Client: What surface of the target, the bacterial group 1 truncated hemoglobin GlbN, does this nanobody cover?

Target: MFVTGSPRSATAGSPPSTQAGSQKTLYERLGGYDAISAVVSDFGNRLFADPKLASSFGGLPPDRQARFKQLNVLMVCAATGGPCTYIGRAMPATHQGMKITDIQFDQVAAHLVTTLDKFKVPQPEKGELLAIIGGLRGDIVGK

Starting nanobody: QVQLQESGGGLVQAGGSLRLSCAASGNTSSLDIMGWYRQAPGKEREFVAAIWKSGSAFYADSVKGRFTISRDNAKNTVYLQMNSLKPEDTAVYYCASLTSDYWGQGTQVTVSS

Predicted starting complex, target first:
Amino acid sequence: MFVTGSPRSATAGSPPSTQAGSQKTLYERLGGYDAISAVVSDFGNRLFADPKLASSFGGLPPDRQARFKQLNVLMVCAATGGPCTYIGRAMPATHQGMKITDIQFDQVAAHLVTTLDKFKVPQPEKGELLAIIGGLRGDIVGK
Amino acid sequence: QVQLQESGGGLVQAGGSLRLSCAASGNTSSLDIMGWYRQAPGKEREFVAAIWKSGSAFYADSVKGRFTISRDNAKNTVYLQMNSLKPEDTAVYYCASLTSDYWGQGTQVTVSS
Repeated sequence: MFVTGSPRSATAGSPPSTQAGSQKTLYERLGGYDAISAVVSDFGNRLFADPKLASSFGGLPPDRQARFKQLNVLMVCAATGGPCTYIGRAMPATHQGMKITDIQFDQVAAHLVTTLDKFKVPQPEKGELLAIIGGLRGDIVGK
Repeated sequence: QVQLQESGGGLVQAGGSLRLSCAASGNTSSLDIMGWYRQAPGKEREFVAAIWKSGSAFYADSVKGRFTISRDNAKNTVYLQMNSLKPEDTAVYYCASLTSDYWGQGTQVTVSS
């Protein structure tokens, strides 16, 4: 029983799901866990290095940077249909008291676009990720 | 089922300004993040600026402070105001939806020294 559909390029070590009657998750289309981990690492490093975001990310020690990356890999993995459970706090609670502005959120979005373009993520998959991240704005800004 | 049409490109001297427009037609209800990419000869296409439907905008570092993106949702049109243009801004500029797979045909911007 398979799946059909279309041959599709996979970018990670997981075999693609088959078929016209089956469809790959966004997780699979992004190339699976290792691909997502690489993207999140590059993205996080851009945030940590950006002086415009220093109020949230400046001076984070290595263990906190690693925790940020771990939580974001799990969040993206889970949100894209991968085999992960997000183990962090809910987005509003995580950002409570940080007073993140729309300008700061938009700067984070710019870094994400830059990362996705560096990894040559195709436009449909990039668009789905941007929509997921955009949906978090209400949980993050103004807390 | 969306069409994007750029206009406003041309030849301009360094230090000058241009305003690009991108009109969207068709089923535009799916358009959330709109933006601009550019591609110079022999280089890969690169991100320039984007704007959410809400009007919040973000920019590549190379253009921040010089370029301003805006949108008129009633007209389904996105604008790129380009000030203090430099020869390295010379490129074909493409309008795009960043949340779906729609692209315009491109408009040439040439900045002479």

Consultant: It covers a mostly helical face running from Asp102 to Arg137, where acidic and basic side chains surround nonpolar ones. Numbering is sequential along each chain, rather than by an antibody scheme. The structures and the changes in binding are all computed, and no measurement confirms them.

Client: Assess whether F58N damages binding to the target.

Consultant: It does; predicted binding suffers badly. The binder's Phe58, in CDR2, rests against the target's Asp106, Ala109, Ala110 and Val113. With asparagine, the complex cannot be modelled reliably. A small polar amide is probably a poor cover for this largely nonpolar patch.

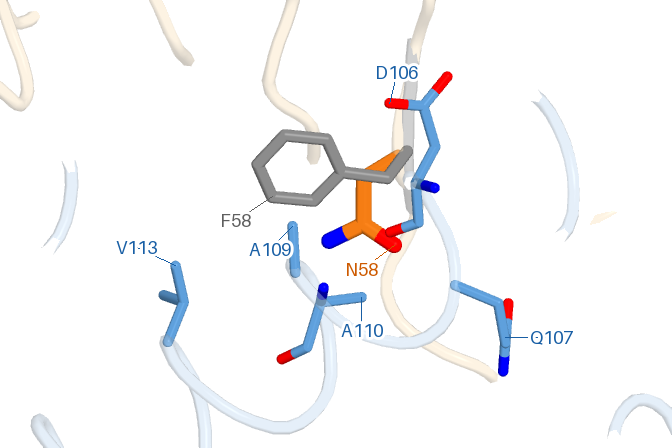
F58N, laid onto the parent's pose near Asp106, Ala109, Ala110 and Val113, with the old side chain gray, the new one orange and target residues blue. Throughout, dashed lines are the polar contacts of just the one model drawn; the text follows the consensus of the predictions, so the two can differ.

Client: Is I33E an upgrade over the parent sequence?

Consultant: No, it's predicted to be a major downgrade. Ile33 in the binder's CDR1 leans on the target's Leu130, and glutamate leaves the binding mode uncertain. Burying a charge against leucine is likely costly.

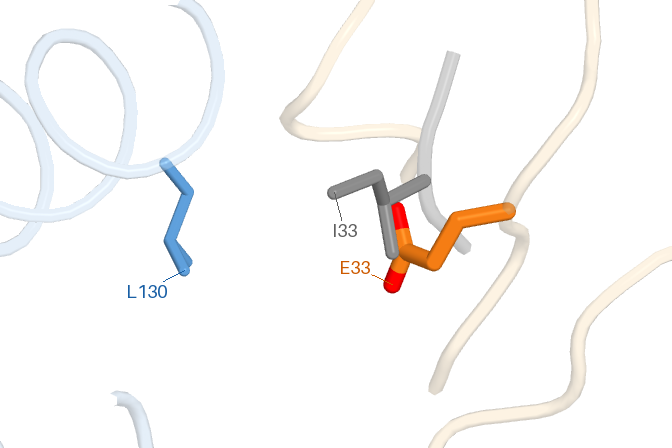
I33E beside the target's Leu130.

Client: Will T99I let the binder engage the target more strongly?

Consultant: No, about as strongly in the model. Thr99 in CDR3 only grazes the target's Gly127. Isoleucine fits more closely against it, with no apparent benefit, so threonine stays.

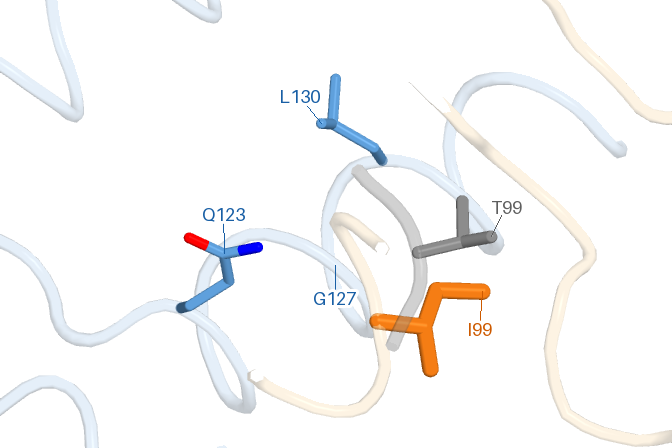
T99I with the target's Gln123, Gly127 and Leu130.

Client: Would the W52N variant be preferred over the parent sequence?

Consultant: No, the parent is expected to bind far better. Trp52 in CDR2 hydrogen-bonds to the target's Asp106 and lies over Gly134. Asparagine yields no trustworthy placement. It can donate a hydrogen bond too, but presumably cannot replace a broad ring on the surface that glycine leaves open.

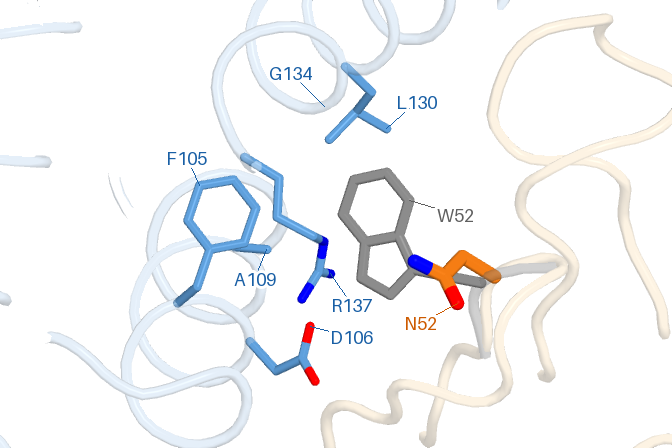
W52N, laid onto the parent's pose, with target residues including Asp106 and Gly134.

Client: Assess whether S56R damages binding.

Consultant: It doesn't; predicted binding improves. Ser56 in CDR2 hydrogen-bonds to the target's Asp106, whereas arginine forms a salt bridge with it and lies along both it and Asp102. Complementing this acidic patch seems to outweigh the like charge of the target's nearby Arg137. The binder's Asp101 also meets the target's Pro124. S56R joins the parent sequence.

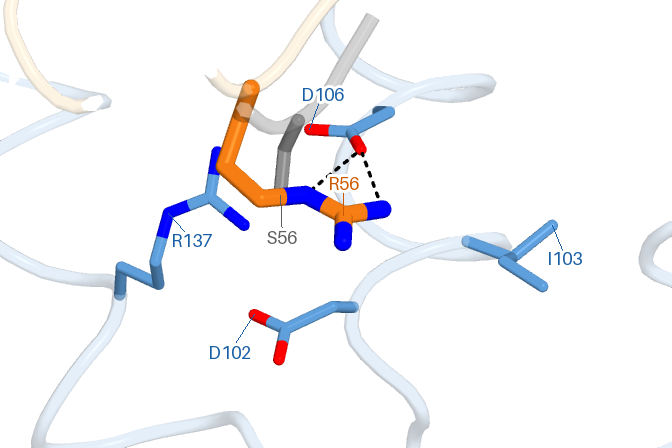
S56R with the target's Asp102, Ile103, Asp106 and Arg137.

Client: Is A96T an upgrade?

Consultant: Yes, the predictions make it an upgrade, and it is carried forward. Ala96 in CDR3 hardly reaches the target's Gln123, while threonine hydrogen-bonds to it. That bond may help in this setting, though the binder's Arg56 also settles against the target's Arg137.

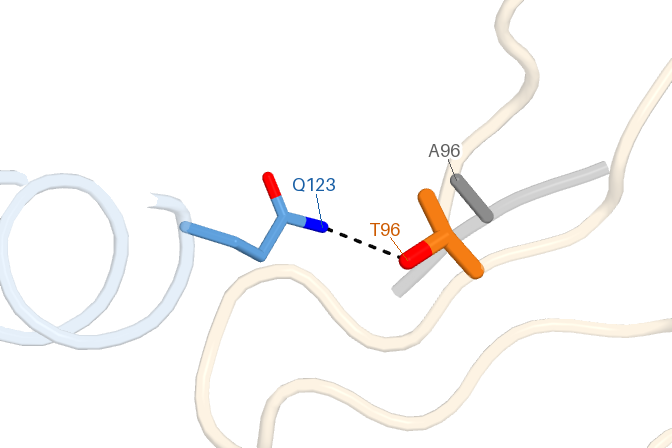
A96T beside the target's Gln123.

Client: Will F58Y let the binder engage more strongly?

Consultant: No, it is predicted to engage much less strongly. Tyrosine keeps the ring that covers the target's Asp106, Ala109, Ala110 and Val113, yet no dependable complex emerges. The site may lack room or a partner for the added hydroxyl.

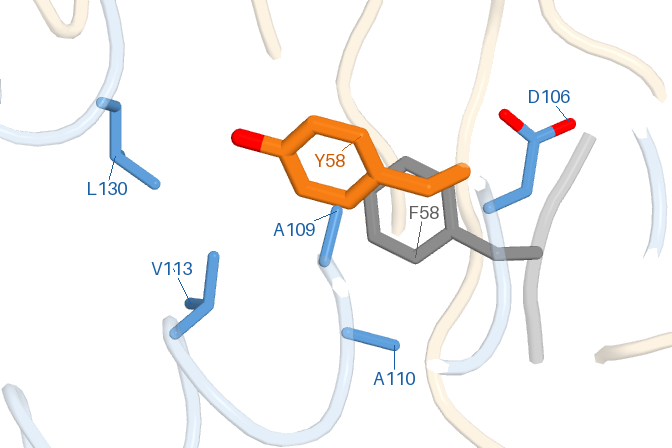
F58Y with target residues including Asp106, Ala109, Ala110 and Val113.

Client: Would T99N be preferred over the parent sequence?

Consultant: Yes, it is modelled as binding better, and it is kept. Threonine by now sits against the target's Gly127, and asparagine does likewise, while the binder's Asp101 loses touch with Pro124. These contacts don't explain the gain.

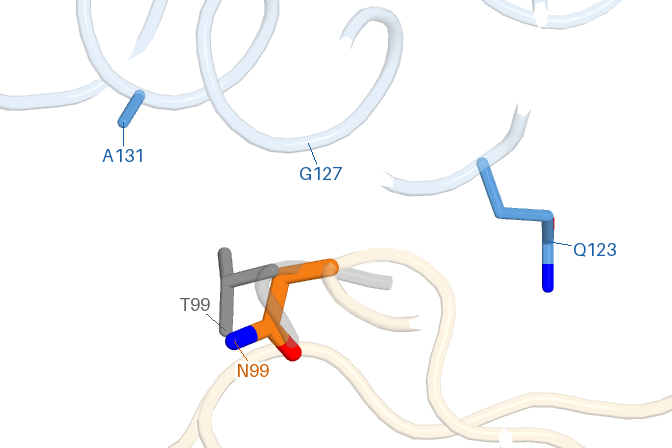
T99N with the target's Gln123, Gly127 and Ala131.

Client: Assess whether I33L damages binding.

Consultant: It does; computed binding suffers. Leucine still meets the target's Leu130, and the binder's Lys64 even moves away from the like-charged Lys52 of the target. The contacts offer no clear cause, though isoleucine's branching may fit better.

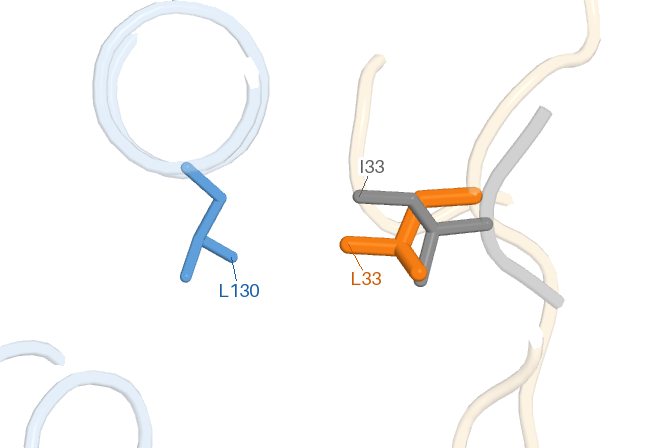
I33L beside the target's Leu130.

Client: Is R56A an upgrade?

Consultant: No, it's a predicted downgrade. Alanine gives up the salt bridge to the target's Asp106 and the contact with Asp102, and only brushes Arg137. Like the serine comparison, this suggests that arginine's reach and charge are useful here.

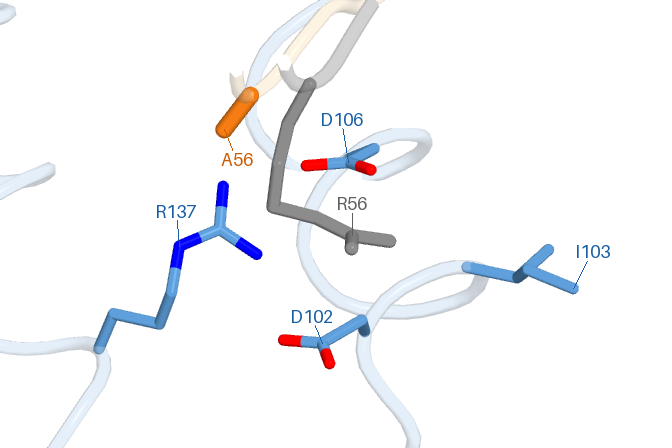
R56A with the target's Asp102, Ile103, Asp106 and Arg137.

Client: Will T96F let the binder engage more strongly?

Consultant: No, far less strongly, according to the model. The hydrogen bond to the target's Gln123 gives way to a glancing contact, although the binder's Asp101 returns to Pro124. The bulky ring may simply be hard to accommodate.

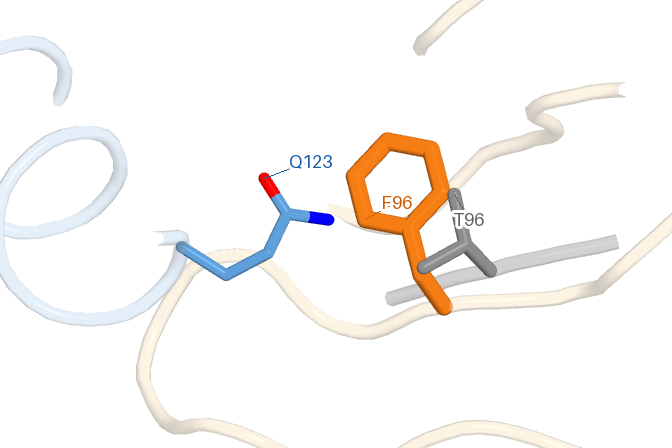
T96F beside the target's Gln123.

Client: Would N99S be preferred over the parent sequence?

Consultant: No; neither is predicted to bind better, so asparagine stays. Serine trades close contact with the target's Gly127 for faint ones with Gln123, Pro124 and Gly127. Tight packing here appears unnecessary.

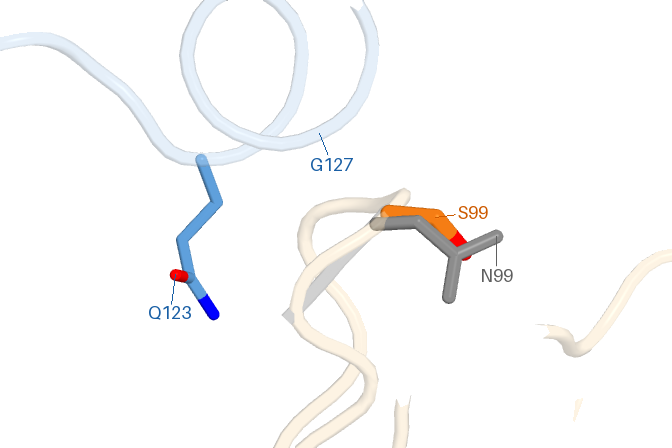
N99S with the target's Gln123 and Gly127.

Client: Assess whether A57P damages binding.

Consultant: It doesn't; predicted binding is stable, and the parent is unchanged. Alanine and proline at this CDR2 position both just skim the target's Asp106. The binder's Lys64 again moves away from Lys52, without evident benefit.

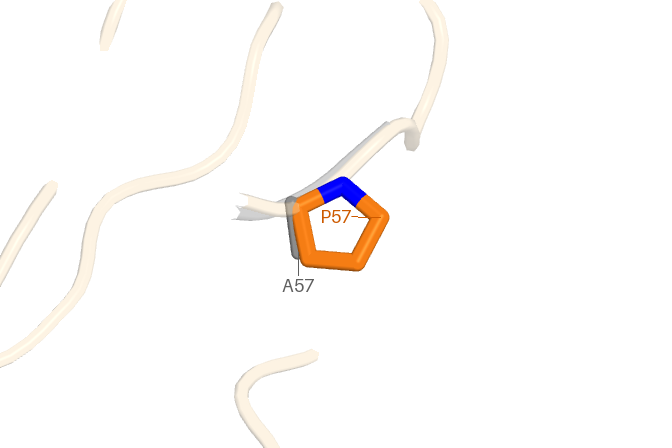
A57P, with no target residue close enough to be drawn.

Client: Is A57G an upgrade?

Consultant: Yes, it's a predicted upgrade, and it enters the parent sequence. Glycine has as little contact with the target's Asp106 as alanine does. However, the binder's Phe47 now reaches Ala110, Trp52 regains a hydrogen bond to Asp106 that had lapsed, and Lys64 leaves Lys52. Glycine's flexibility may let its neighbors seat better.

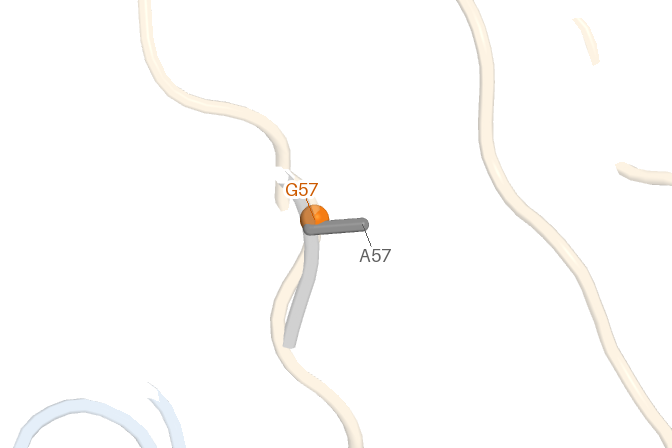
A57G, with no target residue near enough to show.

Client: Will G57F let the binder engage more strongly?

Consultant: No, the prediction is for much weaker binding. Phenylalanine itself remains at the fringe of the target's Asp106, but its surroundings shift. The binder's Trp52 loses Asp106 and Ala109 and moves against Leu130, while Phe47 loses Ala110. Arg56 presses on the target's Arg137, and Lys64 nears Lys52 again. Bulk here probably distorts CDR2.

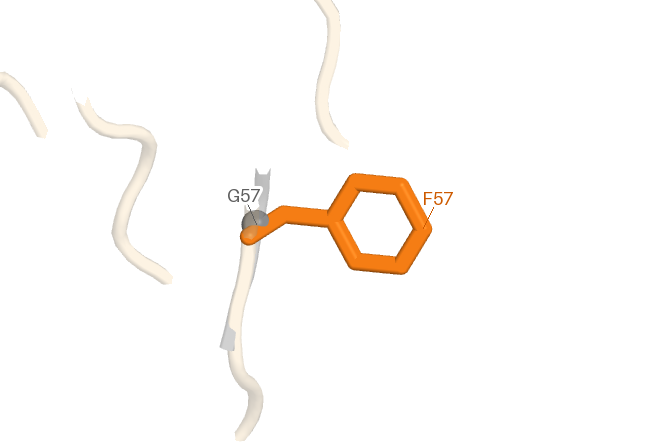
G57F, with no target residue within drawing distance.

Client: Would F58D be preferred over the parent sequence?

Consultant: No, the parent is computed to bind far better. With aspartate, the model finds no convincing arrangement. The ring over the target's Ala109, Ala110 and Val113 is gone, and a negative charge would sit near Asp106, both plausible penalties.

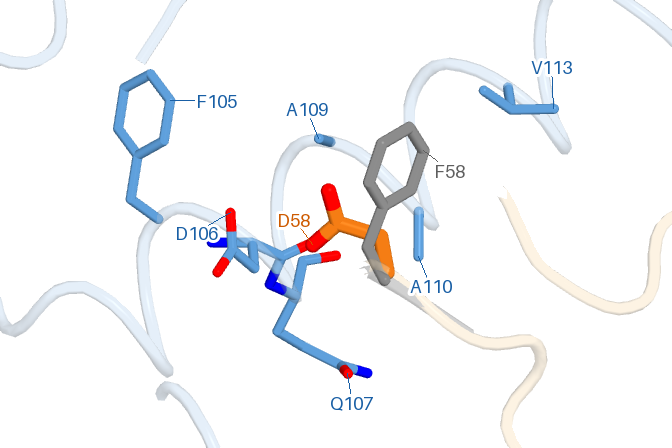
F58D, laid onto the parent's pose, with target residues including Asp106, Ala109, Ala110 and Val113.

Client: Assess whether T96A damages binding.

Consultant: It doesn't; predicted binding is stable, and threonine stays. Alanine drops the hydrogen bond to the target's Gln123, and the backbone of the binder's Ser100 loses its own. Meanwhile, the binder's Leu98 gains contact with Val113 and Leu130, which may compensate. Threonine's earlier advantage therefore seems to depend on context, since positions 57 and 99 have changed in the meantime.

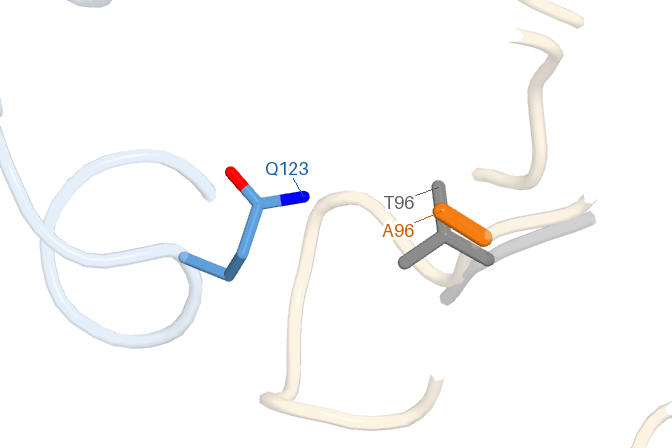
T96A beside the target's Gln123.

Client: Which design comes out best overall?

Consultant: The one carrying S56R+A57G+A96T+T99N. It is predicted to bind far better than the starting nanobody, and its interface is modelled with confidence.

Final nanobody: QVQLQESGGGLVQAGGSLRLSCAASGNTSSLDIMGWYRQAPGKEREFVAAIWKSGRGFYADSVKGRFTISRDNAKNTVYLQMNSLKPEDTAVYYCTSLNSDYWGQGTQVTVSS

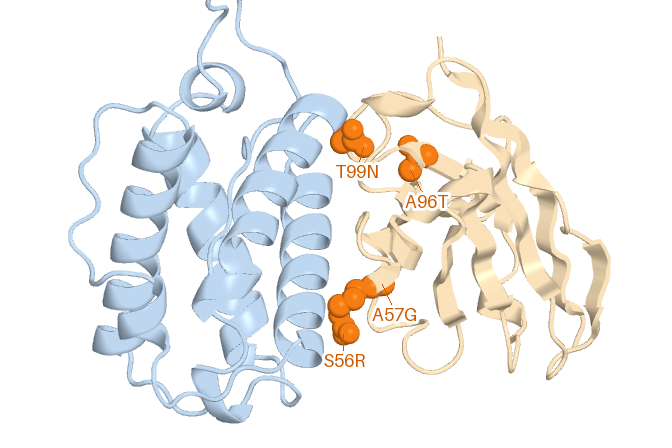
The whole final complex, with the target pale blue, the binder pale orange and side chains that differ from the start as orange spheres.

Client: What does this target want from a binder?

Consultant: The predictions favor a closely fitted nonpolar core: Phe58 over the target's Ala109, Ala110 and Val113, Ile33 against Leu130, and Trp52 lying on Gly134 while bonding to Asp106. Every substitution tried at those binder positions lowers predicted binding, even the conservative F58Y and I33L.

At the edge, they favor arginine at binder position 56, facing the target's Asp102 and Asp106, and glycine at 57. Position 96 suits a small residue, threonine or, in the final background, alanine. At 99, small polar asparagine and serine do equally well.

The binder's framework contributes modelled contacts that no variant tests. Tyr37 bonds to the target's Asp117 and Lys126, Glu44 pairs with Lys120, Asp61 pairs with Lys52, and Phe47 covers Ala110 and Val113.

The predictions argue against charged or small polar replacements in the core, and against bulky rings at binder positions 57 and 96.